Biochemist: The target is an actinomycete pyridoxamine 5'-phosphate oxidase: MATWAEFTAEQPDMAAFVESRFAADRHALIATLRRDGAPRISGVEPDFLDGELWAGMMPNSLKSRDLRRDSRFALHCMSTTASMTEAGDAKISGTAEFWNNKDDYLKNLFDRTGWQPEPEEIDLFRFDVTEVVQITVEGDEMAVLSWHEGKGTRRVSKK

The starting design is a 66-residue minibinder: QNPFKVAQPIIREAVKEGISEEDTREGIAAMPLHAPYADSERFNTQFDTVYRFYAINYGDDLGESD

Here is the predicted structure of the unmutated complex.
Amino acid sequence: MATWAEFTAEQPDMAAFVESRFAADRHALIATLRRDGAPRISGVEPDFLDGELWAGMMPNSLKSRDLRRDSRFALHCMSTTASMTEAGDAKISGTAEFWNNKDDYLKNLFDRTGWQPEPEEIDLFRFDVTEVVQITVEGDEMAVLSWHEGKGTRRVSKK
Amino acid sequence: QNPFKVAQPIIREAVKEGISEEDTREGIAAMPLHAPYADSERFNTQFDTVYRFYAINYGDDLGESD
């Protein structure tokens, strides 16, 4: 597993693009695994804070319980257009760690928004990454950049 | 009373009951405690943050199985 900060140090341009896609619409989608291994897709608001990737969730929500049982996740940014020509897509996969010390996260949330939930009102996860995918359209080409931990970044282009 | 702290649980319950963002905002703005602050940028930032958090998180669980 790589932390988001470790990924960013290795691939700063990909990290910046991916962060911009999740910032463009904070309502992202997360895939988690149900008790029987079936997929679940849920809404989530990822936060890039101090170089790491986080998300707060409703306490003991289904997606939170999924991640606490099986930490594997996939994130997809929300599409803002019917076409990838202007925005592109970003996908992140890895494992989520349930985070007990919420102090820094909650302080940042308060400083940014004025919202000060009690710690028990948020389940907090730090997301570590194994795969990051960026999809853009550059001129007449679709470009797919895929990073895999330990294997670097591969580019595939199609007209 | 801190109007931002009073508004937080009201927003949570409104989302839980399926009340729209517009109706929730109007309901809070009509309350005497909140009316002086309802147009402020600070209050609107807090309202948007809190409403969106609960709207995104509650809807996922209501029709699903474990």
């Amino acid at each position: 597993m790589a932390t988001w900060a470790e990924f960013t140090a290795e691939q700063p341009d990909m990290a910046a693009f991916v962060e911009s896609r999740f910032a463009a619409d904070r309502h992202a989608l997360i895939a988690t695994l149900r008790r029987d291994g079936a997929p679940r897709i849920s809404g989530v608001e990822p936060d890039f804070l101090d170089g790491e990737l986080w998300a707060g969730m409703m306490p003991n929500s289904l997606k939170s319980r999924d991640l606490r049982r099986d930490s594997r996740f996939a994130l997809h940014c929300m599409s803002t257009t019917a076409s990838m020509t202007e925005a592109g897509d970003a996908k992140i996969s890895g494992t989520a760690e349930f985070w007990n010390n919420k102090d820094d996260y909650l302080k940042n949330l308060f400083d940014r928004t004025g919202w000060q939930p009690e710690p028990e009102e948020i389940d907090l996860f730090r997301f570590d990454v194994t795969e990051v995918v960026q999809i853009t359209v550059e001129g007449d080409e679709m470009a797919v950049l895929s990073w895999h931990e330990g294997k670097g970044t591969r580019r595939v282009s199609k007209k | 009373q801190n109007p931002f702290k009073v508004a937080q649980p009201i927003i949570r319950e409104a989302v839980k009951e399926g009340i729209s963002e517009e109706d929730t905002r109007e309901g809070i703005a009509a309350m005497p405690l909140h009316a002086p602050y309802a147009d402020s940028e600070r209050f609107n930032t807090q309202f948007d943050t809190v409403y969106r958090f609960y709207a995104i998180n509650y809807g996922d669980d209501l029709g699903e199985s474990d």

How does it sit?

Structural biologist: Its third helix lies across the target's H27, E45, M58 and W115. Its first helix also reaches W115, and its acidic tail meets several target arginines. All structures and binding outcomes here are computed, not measured.

Biochemist: Take A29→F in the binder's second helix, where alanine has no steady target contact. Is it predicted to help or harm binding?

Structural biologist: It helps in the model, and this design becomes the reference. Phenylalanine makes no steady target contact either, so the contacts don't explain the gain.

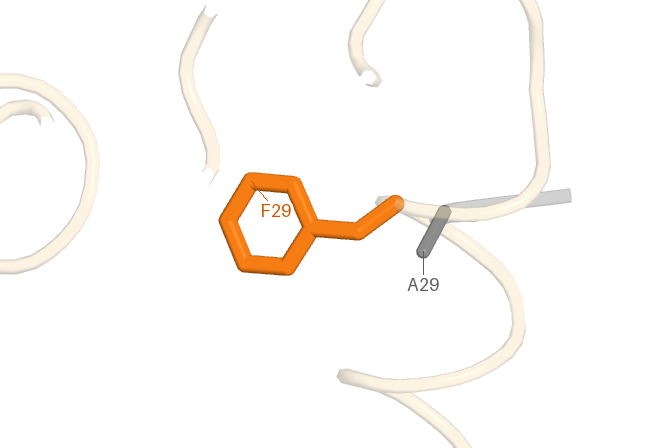
A29→F, with no target residue near enough to draw; close-ups show old side chains gray, new ones orange and target residues blue. Dashes in these pictures mark polar contacts in a single prediction; the text follows the consensus of the predictions, so the two can differ.

Biochemist: Next come R52→K, N57→R and D61→N together. R52 forms a salt bridge with target E45, N57 hydrogen-bonds to target K63, and D61 to the target's L62 backbone. Would the modelled complex be more or less stable?

Structural biologist: Far less stable, as predicted, so the reference stays. The model cannot place the binder confidently, and no single replacement can be blamed.

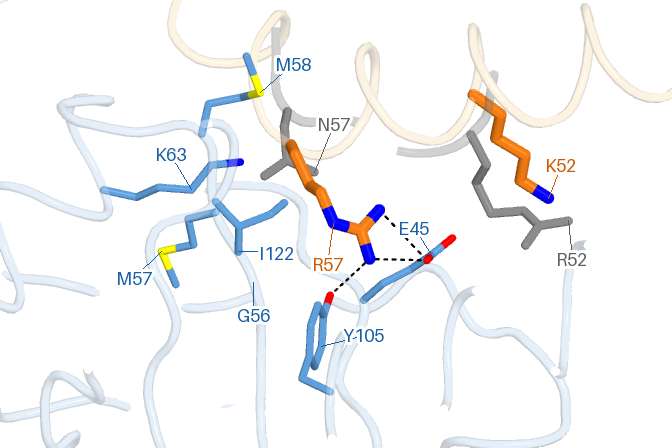
N57→R and R52→K, with target E45, M58 and K63.

Biochemist: In the third helix, I56 rests against target H27, G43 and E45. Does I56→F make a stronger predicted partner than the reference?

Structural biologist: No, a much weaker one is predicted. The ring keeps H27 and G43 but loses E45, and binder R52 stops packing against E45 too. Phenylalanine is probably too bulky here.

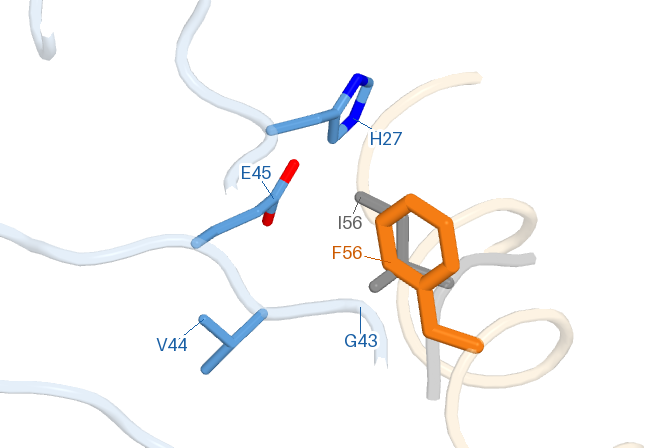
I56→F, with target H27, G43, V44 and E45.

Biochemist: Binder R52 pairs with target E45 but lies near the positive target R26. Should we expect R52→E to help or harm?

Structural biologist: It harms predicted binding. Glutamate bridges to R26 but puts negative charge beside E45, and that repulsion may outweigh the new pairing.

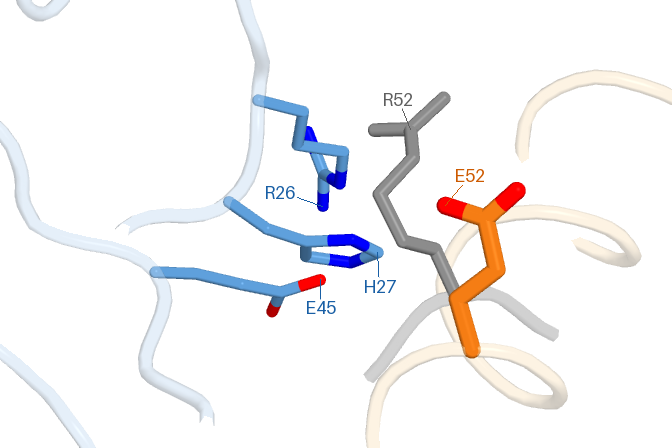
R52→E, with target R26, H27 and E45.

Biochemist: Binder N57 touches target M58 and hydrogen-bonds to K63. What does N57→Q do to computed stability?

Structural biologist: The complex is predicted to be about equally stable, so N57 stays. Glutamine keeps both contacts and bonds to the target backbone at G56 and M58. The longer amide seems to fit without adding much.

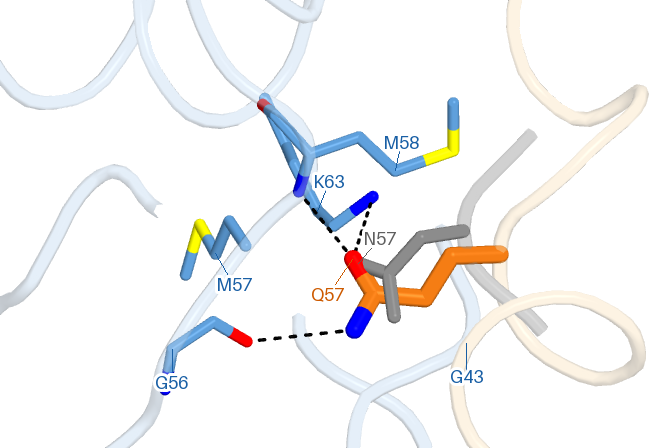
N57→Q, with target G56, M58 and K63.

Biochemist: Now T45→Y, N57→F and E64→Q. T45 leans on target T113, N57 bonds to target K63, and E64 pairs with target R40. A stronger partner in the model?

Structural biologist: No, a far weaker predicted partner, with no reliable placement. Phenylalanine cannot make the amide's hydrogen bond and glutamine cannot form a salt bridge, but the three effects are inseparable.

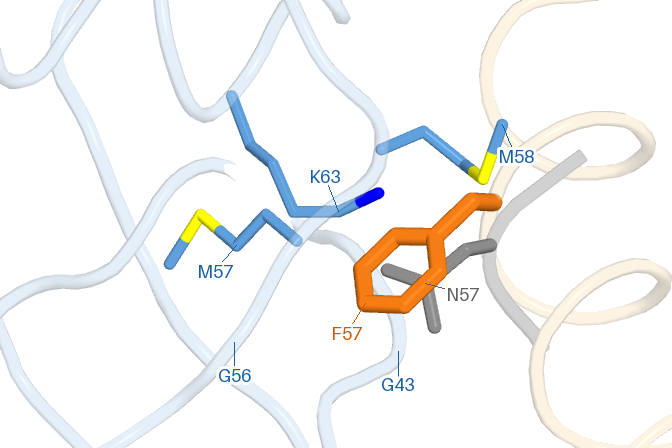
N57→F, with target G43, M58 and K63.

Biochemist: V50, in the third helix, sits against target W115. Does the model say V50→L helps or harms?

Structural biologist: It harms predicted binding greatly. Leucine still touches W115, but binder Q8 no longer packs there, and binder R12 loses its salt bridge to target E121. The longer side chain may nudge the first helix aside.

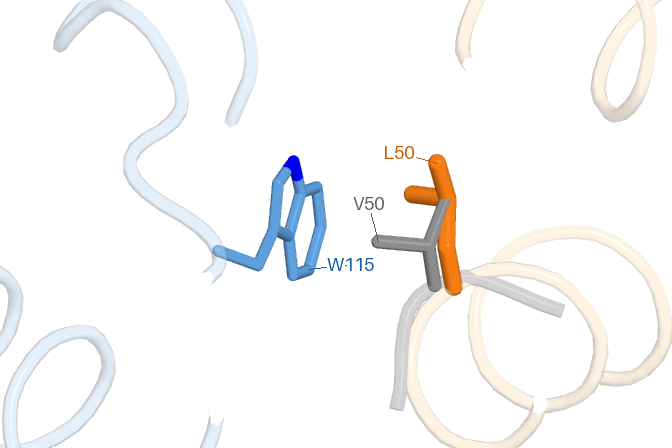
V50→L, with target W115.

Biochemist: One turn earlier, Q46 touches target G114 and W115 and shares a backbone hydrogen bond with T113. More or less stable with Q46→F, by prediction?

Structural biologist: More stable in the model, making this the new reference. Phenylalanine keeps the backbone bond and the W115 contact, while binder F4 reaches target G114 and binder Q8 hydrogen-bonds to W115. An aromatic ring likely suits the tryptophan better than an amide does.

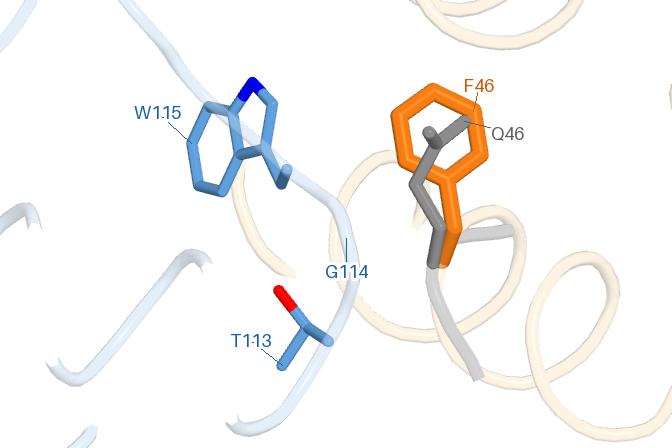
Q46→F, with target T113, G114 and W115.

Biochemist: The binder's tail takes Y58→M, D60→N and L62→D. Y58 touches target M58, D60 contacts target S42 and the G43 backbone, and L62 has no steady contact. Is the computed partner stronger?

Structural biologist: Yes, it is predicted to be stronger, and all three enter the reference. The new methionine only grazes target M58, and the other two make no lasting contact. Binder R52 now packs against target R26, and binder E64 against target L62, but the cause of the gain is unclear.

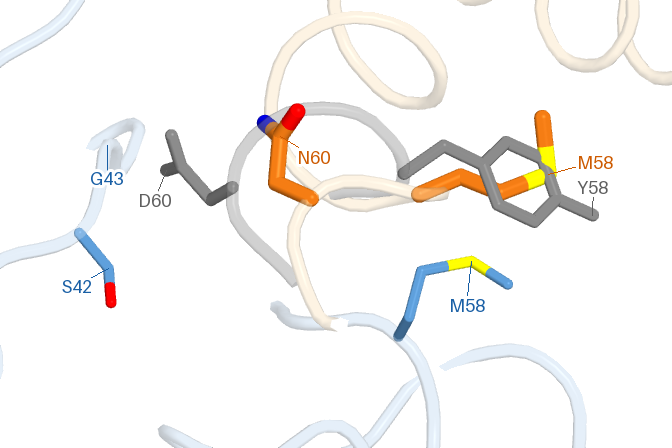
D60→N and Y58→M, with target S42, G43 and M58.

Biochemist: The binder's terminal D66 pairs with target R65 and bonds backbone to backbone with R35. Is D66→E expected to help or harm?

Structural biologist: Neither, really, in the prediction, so D66 stays. Glutamate keeps those contacts and adds a salt bridge to R35 and a hydrogen bond to R40. Either acid apparently suits this basic patch.

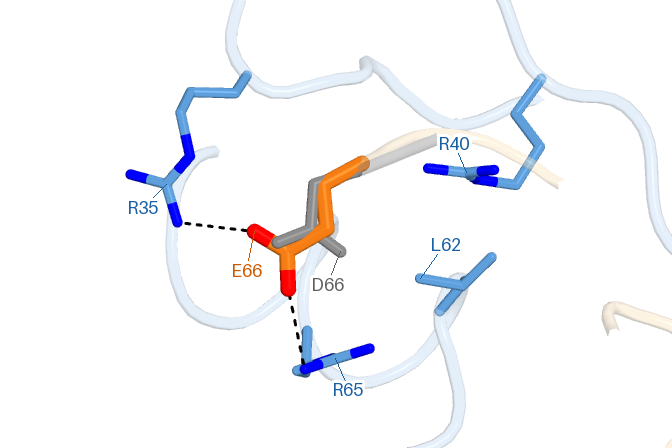
D66→E, with target R35, R40 and R65.

Biochemist: In the third helix, F53 nestles among target M57, M58, W115 and I122. How stable is the modelled complex with F53→I?

Structural biologist: Much less stable, the model predicts. Isoleucine touches only E45 and W115, losing both methionines and I122. It is probably too short to fill this hydrophobic pocket.

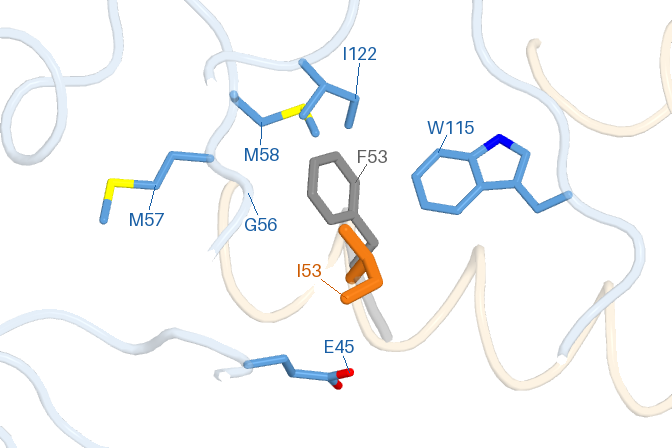
F53→I, with target E45, M57, M58, W115 and I122.

Biochemist: Binder I56 lies against target H27, G43, V44 and E45. Does I56→T give a stronger predicted partner?

Structural biologist: No, an equivalent one in the model, so I56 stays. Threonine keeps all four contacts and hydrogen-bonds to H27. Given the phenylalanine result, a compact, branched shape seems to matter more than hydrophobicity.

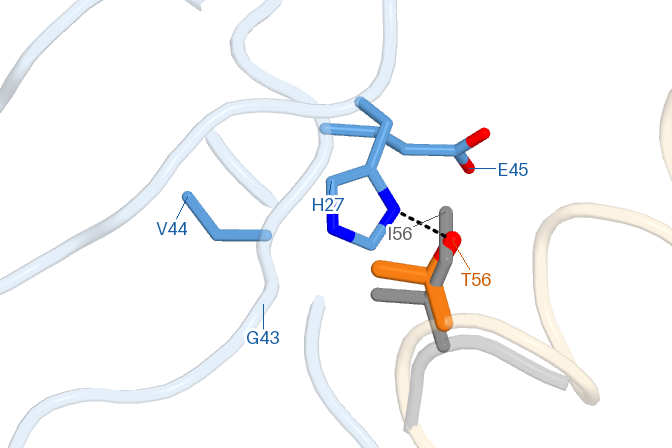
I56→T, with target H27, G43, V44 and E45.

Biochemist: Y54, also in the third helix, rests on target M58. What is the prediction for Y54→R, help or harm?

Structural biologist: Severe harm to predicted binding. Arginine leaves M58 for a salt bridge with target E121, while binder F4, K5 and Q8 lose contacts with target G114, Q116 and E121. It may compete with Q8 and unsettle the first helix.

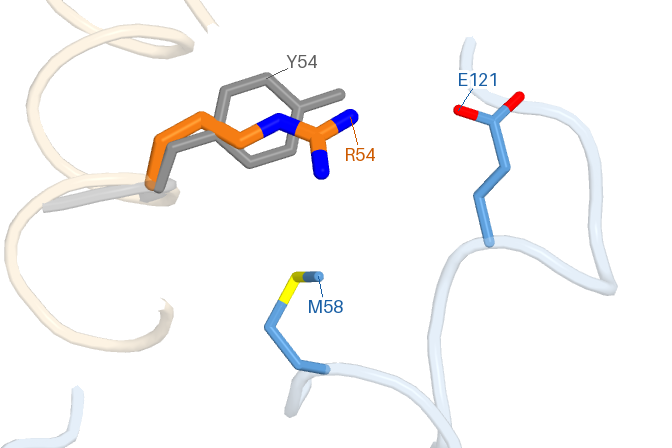
Y54→R, with target M58 and E121.

Biochemist: Binder R52 touches target R26 and pairs with E45. Would R52→S leave the computed complex more or less stable?

Structural biologist: About equally stable by prediction, and the reference holds. Serine hydrogen-bonds to target H27 and E45. The salt bridge thus looks dispensable, perhaps because repulsion from R26 disappears with it.

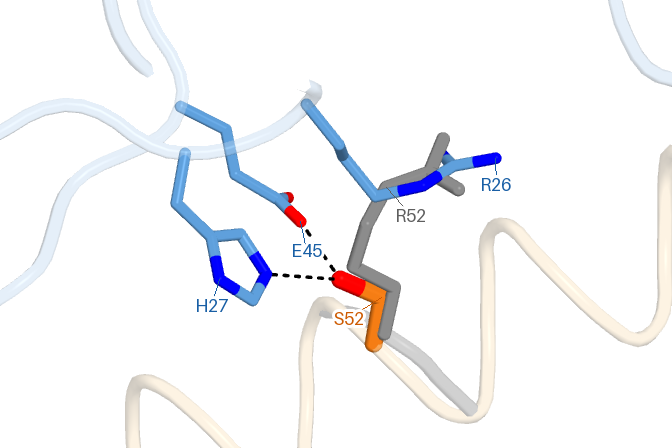
R52→S, with target R26, H27 and E45.

Biochemist: Consider F46→W, N57→D and D66→L. F46 contacts target T113 and W115, N57 target M58 and K63, and D66 target R35 and R65. A stronger modelled partner?

Structural biologist: No, the prediction is a much weaker one. Aspartate gains a salt bridge to K63, but tryptophan loses the T113 backbone bond and leucine gives up the R65 salt bridge. Binder F4, K5 and R42 lose contacts too. Any of the replacements could be responsible.

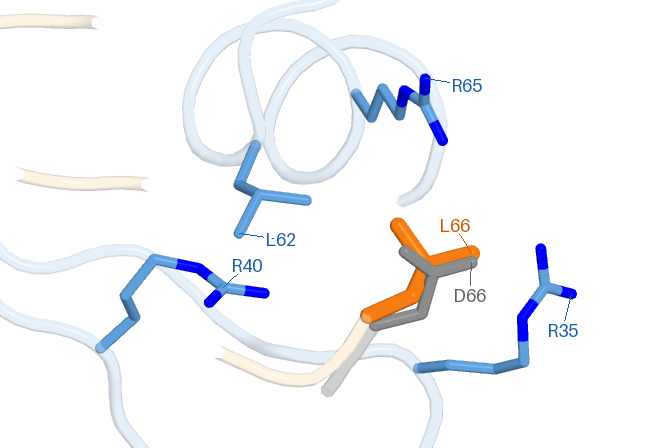
D66→L, with target R35, R40 and R65.

Biochemist: What about Q8→Y, F53→Y and N57→Y? Q8 bonds to target W115 and E121, F53 occupies the hydrophobic pocket, and N57 bonds to target K63. Predicted to help or harm?

Structural biologist: They harm modelled binding greatly. Y8 keeps its E121 hydrogen bond but loses the one to W115. Y53 stays in the pocket and adds hydrogen bonds, while Y57 only brushes the target. Crowding is plausible, though no tyrosine is tested alone.

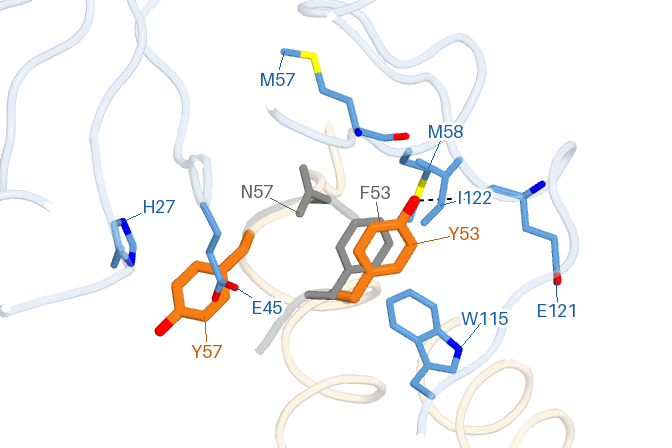
F53→Y and N57→Y, with target M57, M58, W115, E121 and I122.

Biochemist: Which design comes out best?

Structural biologist: The one carrying A29→F, Q46→F, Y58→M, D60→N and L62→D, with a confidently modelled interface and far better predicted binding than the start: QNPFKVAQPIIREAVKEGISEEDTREGIFAMPLHAPYADSERFNTFFDTVYRFYAINMGNDDGESD

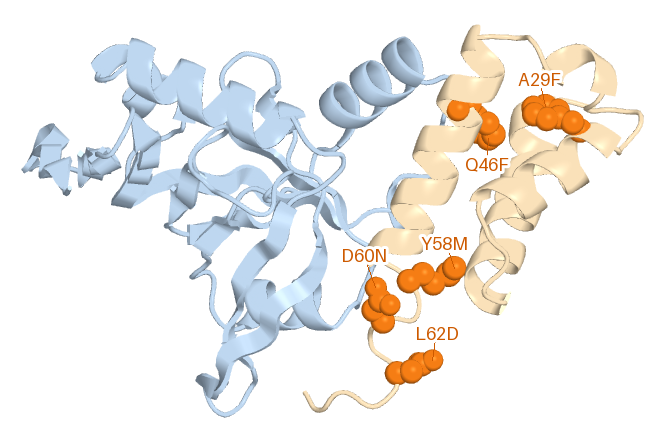
The whole final complex, with the target pale blue, the binder pale orange and the changed side chains as orange spheres.

Biochemist: So what does this target want?

Structural biologist: The predictions favor a close-fitting third helix: F53 in the hydrophobic pocket, F46 and a small V50 against target W115, and Y54 on target M58. Binder position 56 suits compact isoleucine or threonine, 57 an amide near target K63, and 52 arginine or serine. The tail's end accepts either acid beside target R65. The predictions also favor F29 and the three tail replacements as a set, for unclear reasons.

They disfavor extra bulk at binder positions 50 and 56, a shorter side chain at 53, an acid at 52 and arginine at 54. Added salt bridges alone bring no predicted gain, and several large losses coincide with lost contacts from the binder's first helix.